# Nanobody mutations at the surface of a DUF6894 protein

The target is a DUF6894 domain-containing protein from Bradyrhizobium.

Target sequence: MATRYYFDIRNGEELYADRQGIELRDEETAAHEAMQSLLSMANDNPPLDKHNSLAFEVRTDQGPLFQVSLNRGITRR

Starting nanobody, numbered sequentially: QLQLVESGGGLVQAGGSMRLSCAASRNLFFYSMGWHRQAPGKQRELVAKISSGTTTYADSVKGRFTISRDNTKNTVYLQMNSLKVEDTAVYYCAAKRYITGQIYWGQGTQVTVSS

All structures and outcomes here are computed rather than measured, and real binding may differ.

## The loops facing the target's helix and strands

Trial 1. The backbone of binder G53 hydrogen-bonds to target D44, while binder I99 rests against target F7, S37 and F56. What does G53T+I99N do?

Prediction: It scores below the starting design, which remains the parent sequence. No reliable pose emerges. Polar asparagine may suit the aromatic patch poorly, but either mutation could be responsible.

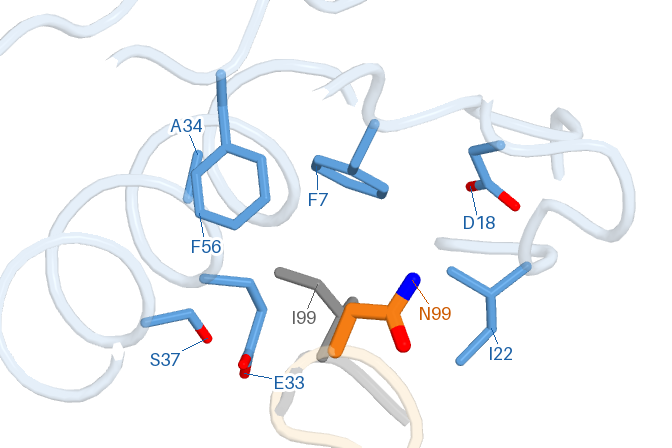
I99N laid onto the earlier pose near target F7 and F56, with the old side chain gray, the new orange and target residues blue. Throughout, dashed lines are the polar contacts of just the one model drawn; a bond that most other predictions lack is treated as absent in the text.

Trial 2. In CDR1, binder F30 lies against target I9 and Y16. How does F30S fare?

Prediction: Computed binding goes up, and F30S joins the parent sequence. Serine touches target M41, while binder S52 gains packing with target S40 and binder R69 a salt bridge to target D44. A smaller residue may let these neighbors settle closer.

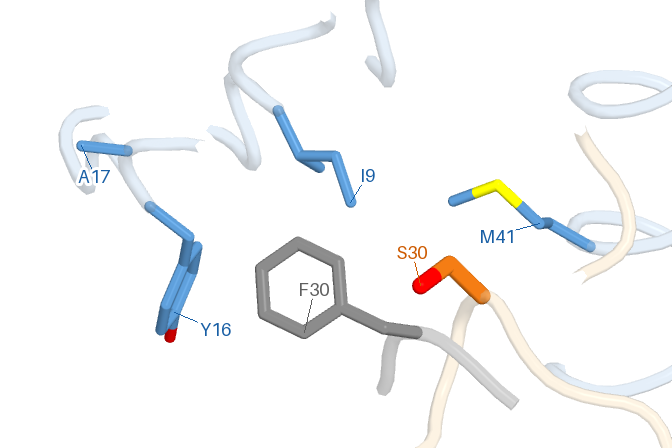
F30S beside target I9, Y16 and M41.

Trial 3. Binder F29 contacts target I9, Y16, M41 and L54, and its backbone hydrogen-bonds to N45. What follows from F29M?

Prediction: The ranking hardly moves, and F29 stays. Methionine keeps the backbone bond and meets target N11, M41 and N45, apparently an adequate hydrophobic substitute.

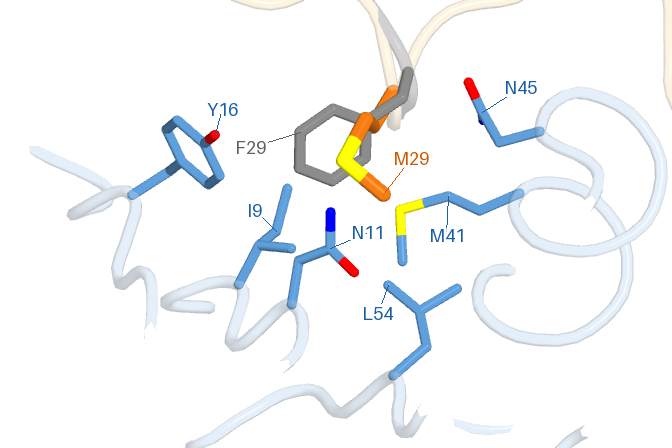
F29M among target I9, N11, M41 and N45.

Trial 4. Binder S51 grazes target D44; binder Y98, in CDR3, hydrogen-bonds to it and lies along helix residues S37, S40 and M41. What about S51M+Y98V?

Prediction: The pair ranks far lower and is dropped. The nanobody cannot be placed confidently. Valine lacks tyrosine's reach and hydroxyl, a plausible cause, though S51M may contribute.

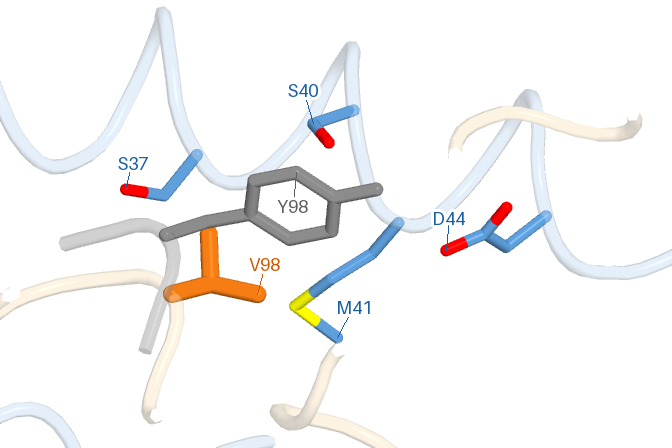
Y98V facing target S37, S40, M41 and D44.

## CDR1 and the surrounding surface

Trial 5. What if F29S removes the binder's ring from target I9, Y16, M41 and L54?

Prediction: Computed binding is about the same, and the parent sequence stands. The nanobody adopts a different pose, with serine hydrogen-bonding to the backbone of target A17. Similar rankings can thus conceal different interfaces.

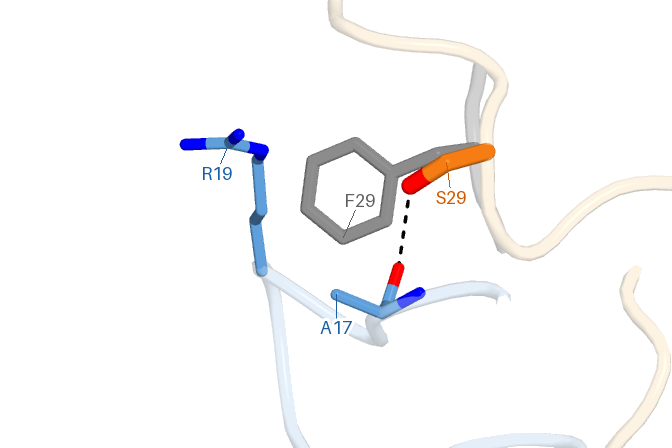
F29S near target A17 and R19, with the old binder laid onto the new pose.

Trial 6. Binder S30 touches target M41. Does S30L make a difference?

Prediction: It scores roughly level and is not kept. Leucine reaches target I9 and Y16, but the salt bridges to target D18 and D44 disappear, so gains and losses may cancel.

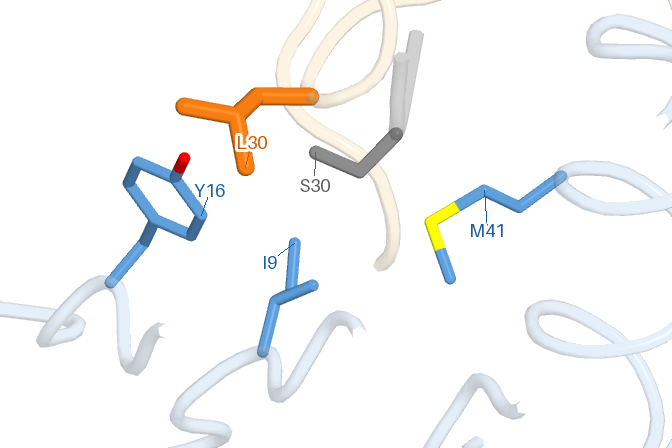
S30L with target I9, Y16 and M41.

Trial 7. Binder G53, in CDR2, bonds to target D44 through its backbone. What happens with G53Y?

Prediction: Little changes in the ranking, so glycine stays. The pose shifts and tyrosine meets target N45, P46 and L48, perhaps offsetting lost hydrogen bonds to target S40 and N45.

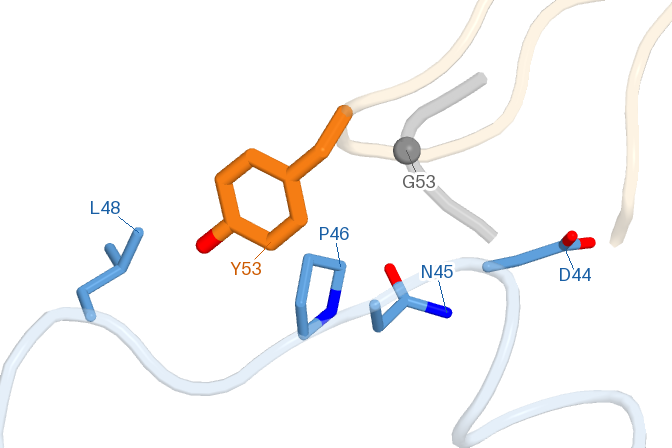
G53Y near target N45, P46 and L48, with the old binder laid onto the new pose.

Trial 8. Binder Y104 only brushes target Q20. What is the effect of Y104E?

Prediction: The mutation is computed to be neutral and is set aside. Glutamate finds no lasting partner, and there was probably little contact to lose.

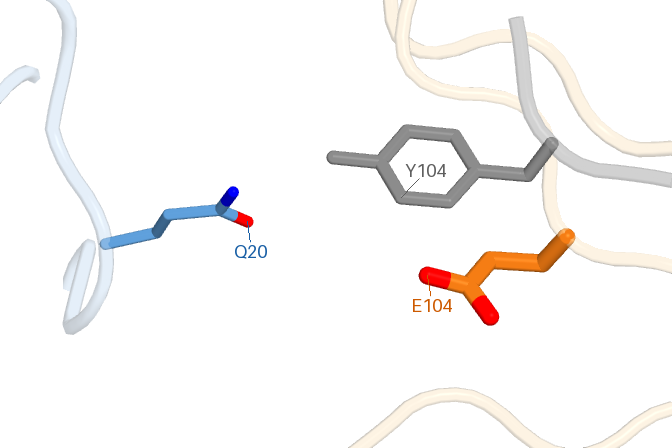
Y104E near target Q20.

Trial 9. Binder Y31 skims target D44, while binder Y98 bonds to it and covers the adjoining helix. How does Y31N+Y98Q compare?

Prediction: It scores far below the parent sequence and is discarded. No dependable pose is found. Glutamine can hydrogen-bond but offers no ring, which again suggests a role for Y98 without isolating it.

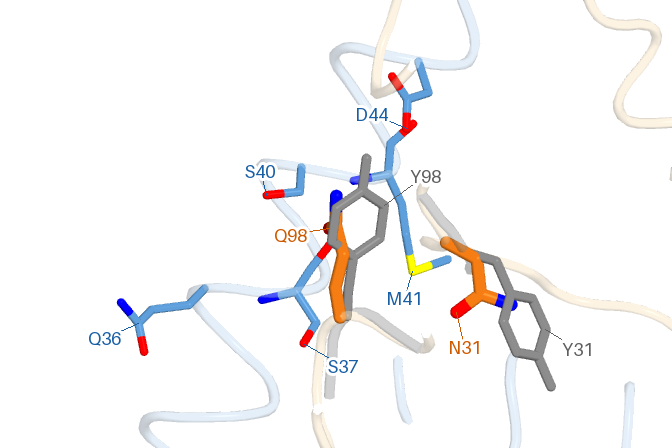
Y31N+Y98Q laid onto the earlier pose near target S40, M41 and D44.

Trial 10. Binder R26 has no stable contact with the target. What does R26K change?

Prediction: Computed binding holds steady, and arginine is retained. Lysine keeps the positive charge and likewise engages nothing consistently.

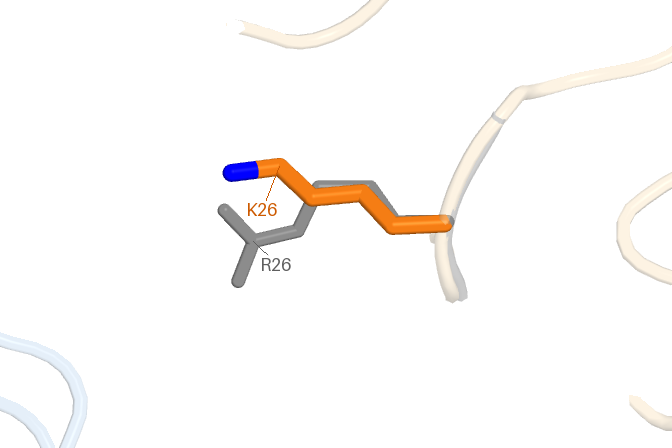
R26K, with the old binder laid onto the new pose and no target residue close enough to draw.

## Around target Y16 and D44

Trial 11. Binder F29 sits on the patch around target I9 and Y16, and binder S30 on target M41. Binder S51 grazes target D44, and binder S52 hydrogen-bonds to target S40 and D44. What comes of F29L+S30F+S51E+S52N?

Prediction: The set is predicted to improve binding and becomes the parent sequence. Leucine and the restored phenylalanine share target I9 and Y16, asparagine keeps both hydrogen bonds, and glutamate remains peripheral. Binder R97 gains contacts with target Q20 and G21. No single mutation can be credited, but the value of F30 may depend on its neighbors.

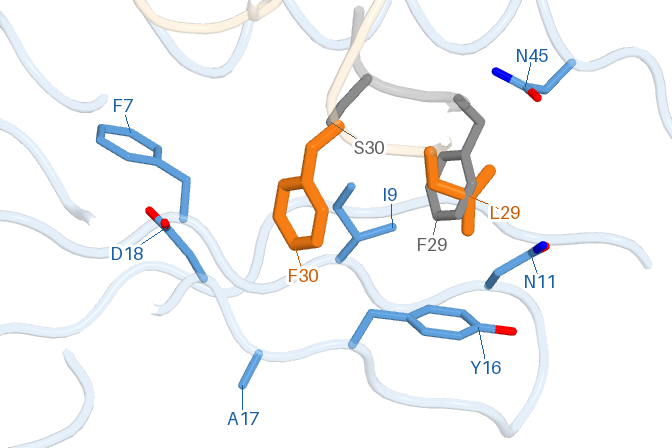
F29L+S30F beside target I9, Y16, D18 and N45.

Trial 12. Binder S32 skims target D44, binder N52 bonds to target S40 and D44, binder R97 forms a salt bridge with target D18, and binder T100 touches target I22. Where does S32D+N52D+R97Y+T100Y rank?

Prediction: It ranks far lower and is not carried forward. In a different pose, binder D52 pairs with target R4 and both tyrosines meet target M41. Removing the D18 salt bridge and placing acids near D44 may both disfavor the earlier arrangement.

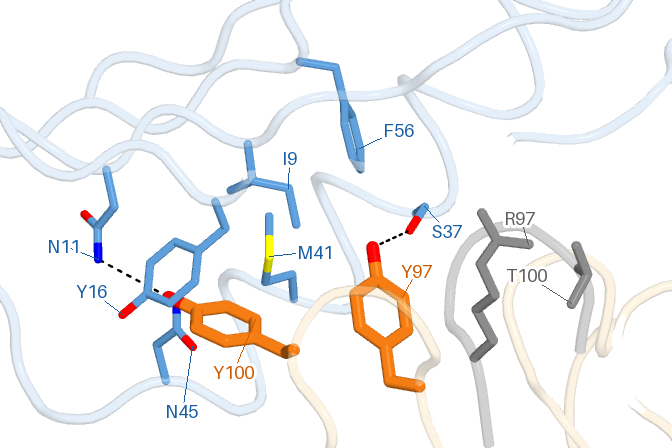
R97Y+T100Y with target N11, Y16 and M41.

Trial 13. Binder N27 leans on target Y16. How does N27I turn out?

Prediction: Computed binding goes down sharply, so N27 stays. The pose shifts, isoleucine lands on target E33, and CDR3 loses contacts with target Q20 and S37. Asparagine may help hold CDR1 in a suitable shape.

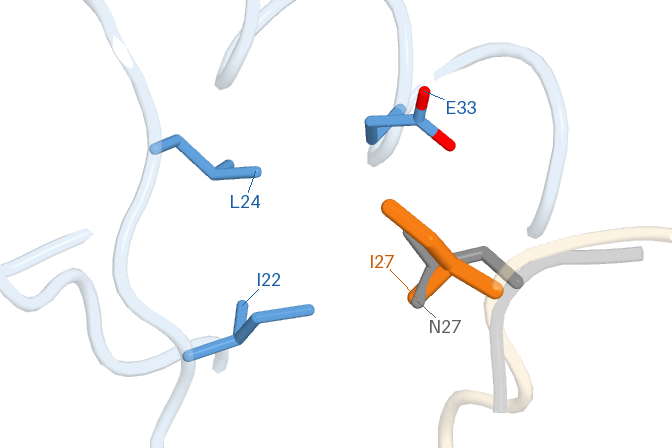
N27I near target I22, L24 and E33, with the old binder laid onto the new pose.

Trial 14. Binder N27, L29 and F30 all contact target Y16, and binder N52 bonds to target S40 and D44. What does N27S+L29Q+F30Y+N52Q do?

Prediction: The combination is computed to be strongly unfavorable and is dropped. It yields no trustworthy pose. Losing N27 could be enough, though added polarity near target I9 may also matter.

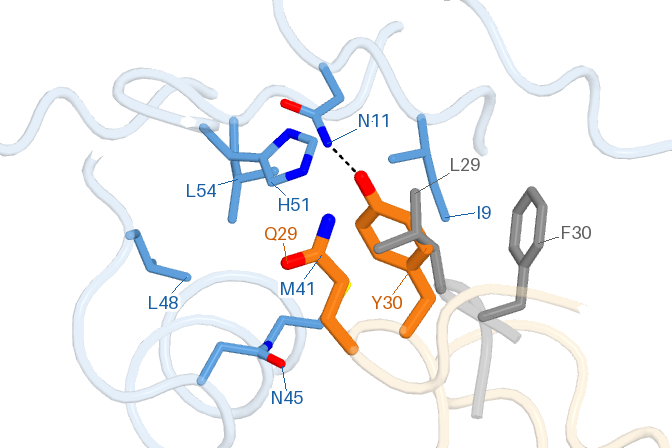
L29Q+F30Y with target I9, N11, M41 and N45.

## CDR3 and its neighboring loops

Trial 15. Binder Q102 makes no persistent target contact. Does Q102E matter?

Prediction: The variant ranks alongside the parent sequence, which is retained. Glutamate also stays unengaged, suggesting that this position tolerates a negative charge.

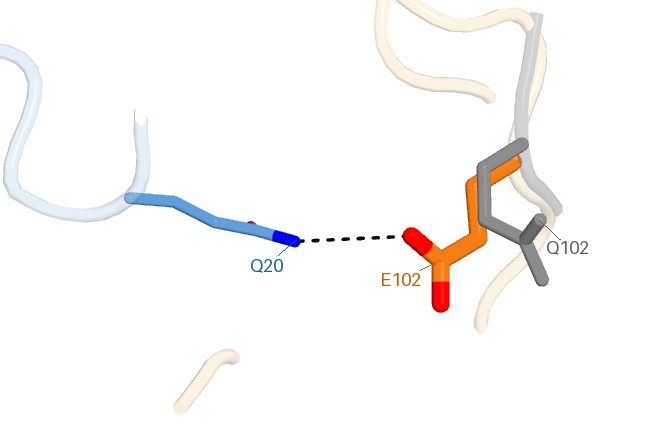
Q102E near target Q20.

Trial 16. Binder T55 has no regular partner on the target, while binder T100 rests on target I22. What about T55I+T100S?

Prediction: The pair scores above the parent sequence and replaces it. Isoleucine makes no lasting contact, serine only grazes target I22, and binder I99 loses its contact with target S37. These contacts do not explain the gain.

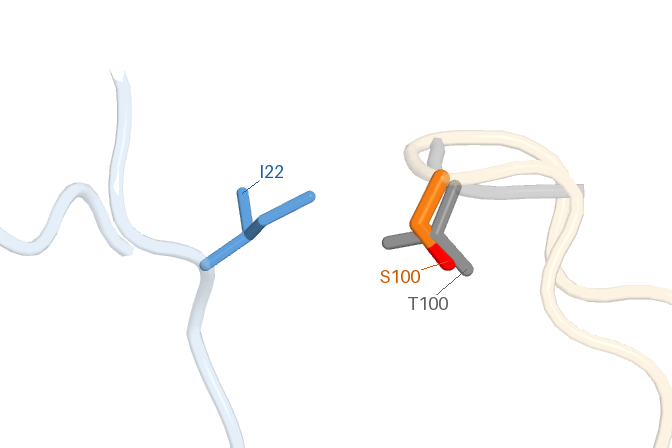
T100S beside target I22.

Trial 17. Binder F30 contacts target I9, Y16 and D18, and binder S32 brushes target D44. How does F30L+S32F fare?

Prediction: It is predicted to impair binding greatly and is rejected. The pose is unresolved. Since leucine was tolerated at position 30 earlier, crowding by binder F32 is the likelier cause, although the surrounding sequence has changed.

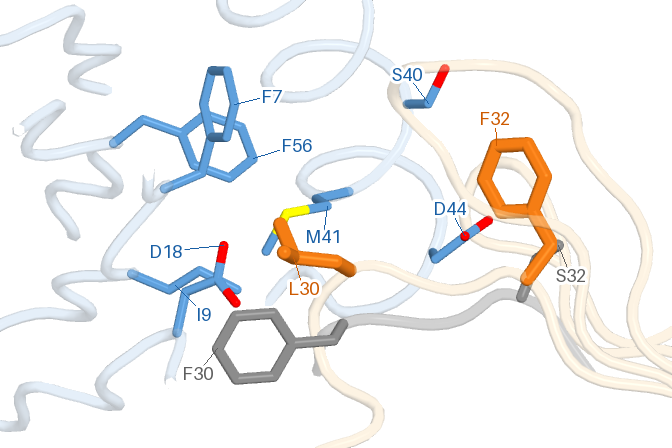
F30L+S32F with target I9, D18, M41 and D44.

Trial 18. Binder N27 touches target Y16, and binder I99 sits against target F7 and F56. What results from N27Q+I99L?

Prediction: Computed binding goes down steeply, and the parent sequence stands. Glutamine scarcely reaches target N11 and Y16. Leucine adds target E33, A34 and S37, but binder Y98 loses a backbone hydrogen bond to S37. The wider packing may disturb CDR3, or replacing N27 may again be costly.

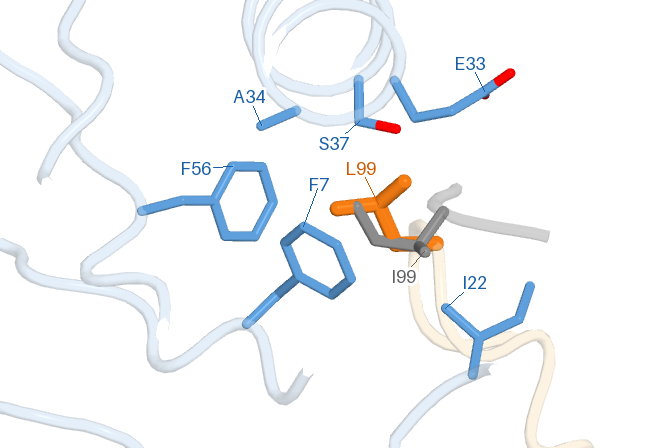
I99L among target F7, E33, A34, S37 and F56.

## The whole interface

The best design comes from trial 16 and differs from the start by F29L+S51E+S52N+T55I+T100S. It ranks far higher than the start, and its interface is predicted with moderate confidence.

Final sequence: QLQLVESGGGLVQAGGSMRLSCAASRNLLFYSMGWHRQAPGKQRELVAKIENGTITYADSVKGRFTISRDNTKNTVYLQMNSLKVEDTAVYYCAAKRYISGQIYWGQGTQVTVSS

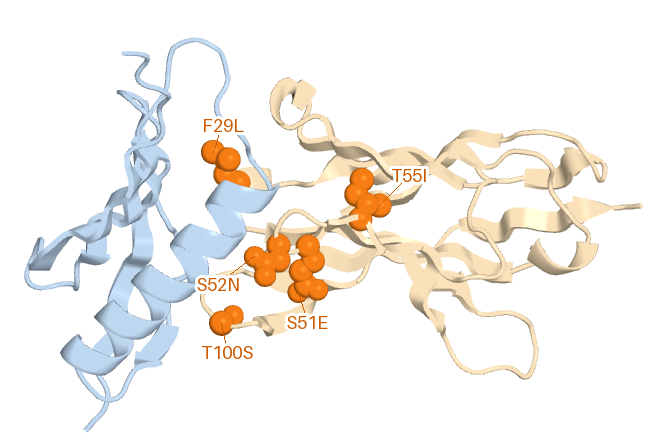
The final complex, with the target pale blue, the binder pale orange and side chains that differ from the start as orange spheres.

In CDR3, the predictions favor an aromatic Y98 lying on the target helix and bonding to its D44, a hydrophobic I99 against target F7 and F56, and a positive R97 opposite target D18. These preferences are inferred, since none of the three was mutated alone.

In CDR1, N27 has the clearest support. Hydrophobic L29 and F30 cover target I9 and Y16 in the best design, though both positions also accept serine in earlier backgrounds. CDR2 supplies backbone hydrogen bonds to target D44, with a small, neutral, polar side chain at binder position 52. Binder positions 26, 102 and 104 tolerate the substitutions tried.

The predictions argue against replacing binder N27 and, less directly, against removing the Y98 ring or the R97 charge, making position 99 polar, or putting bulk or acid at position 32.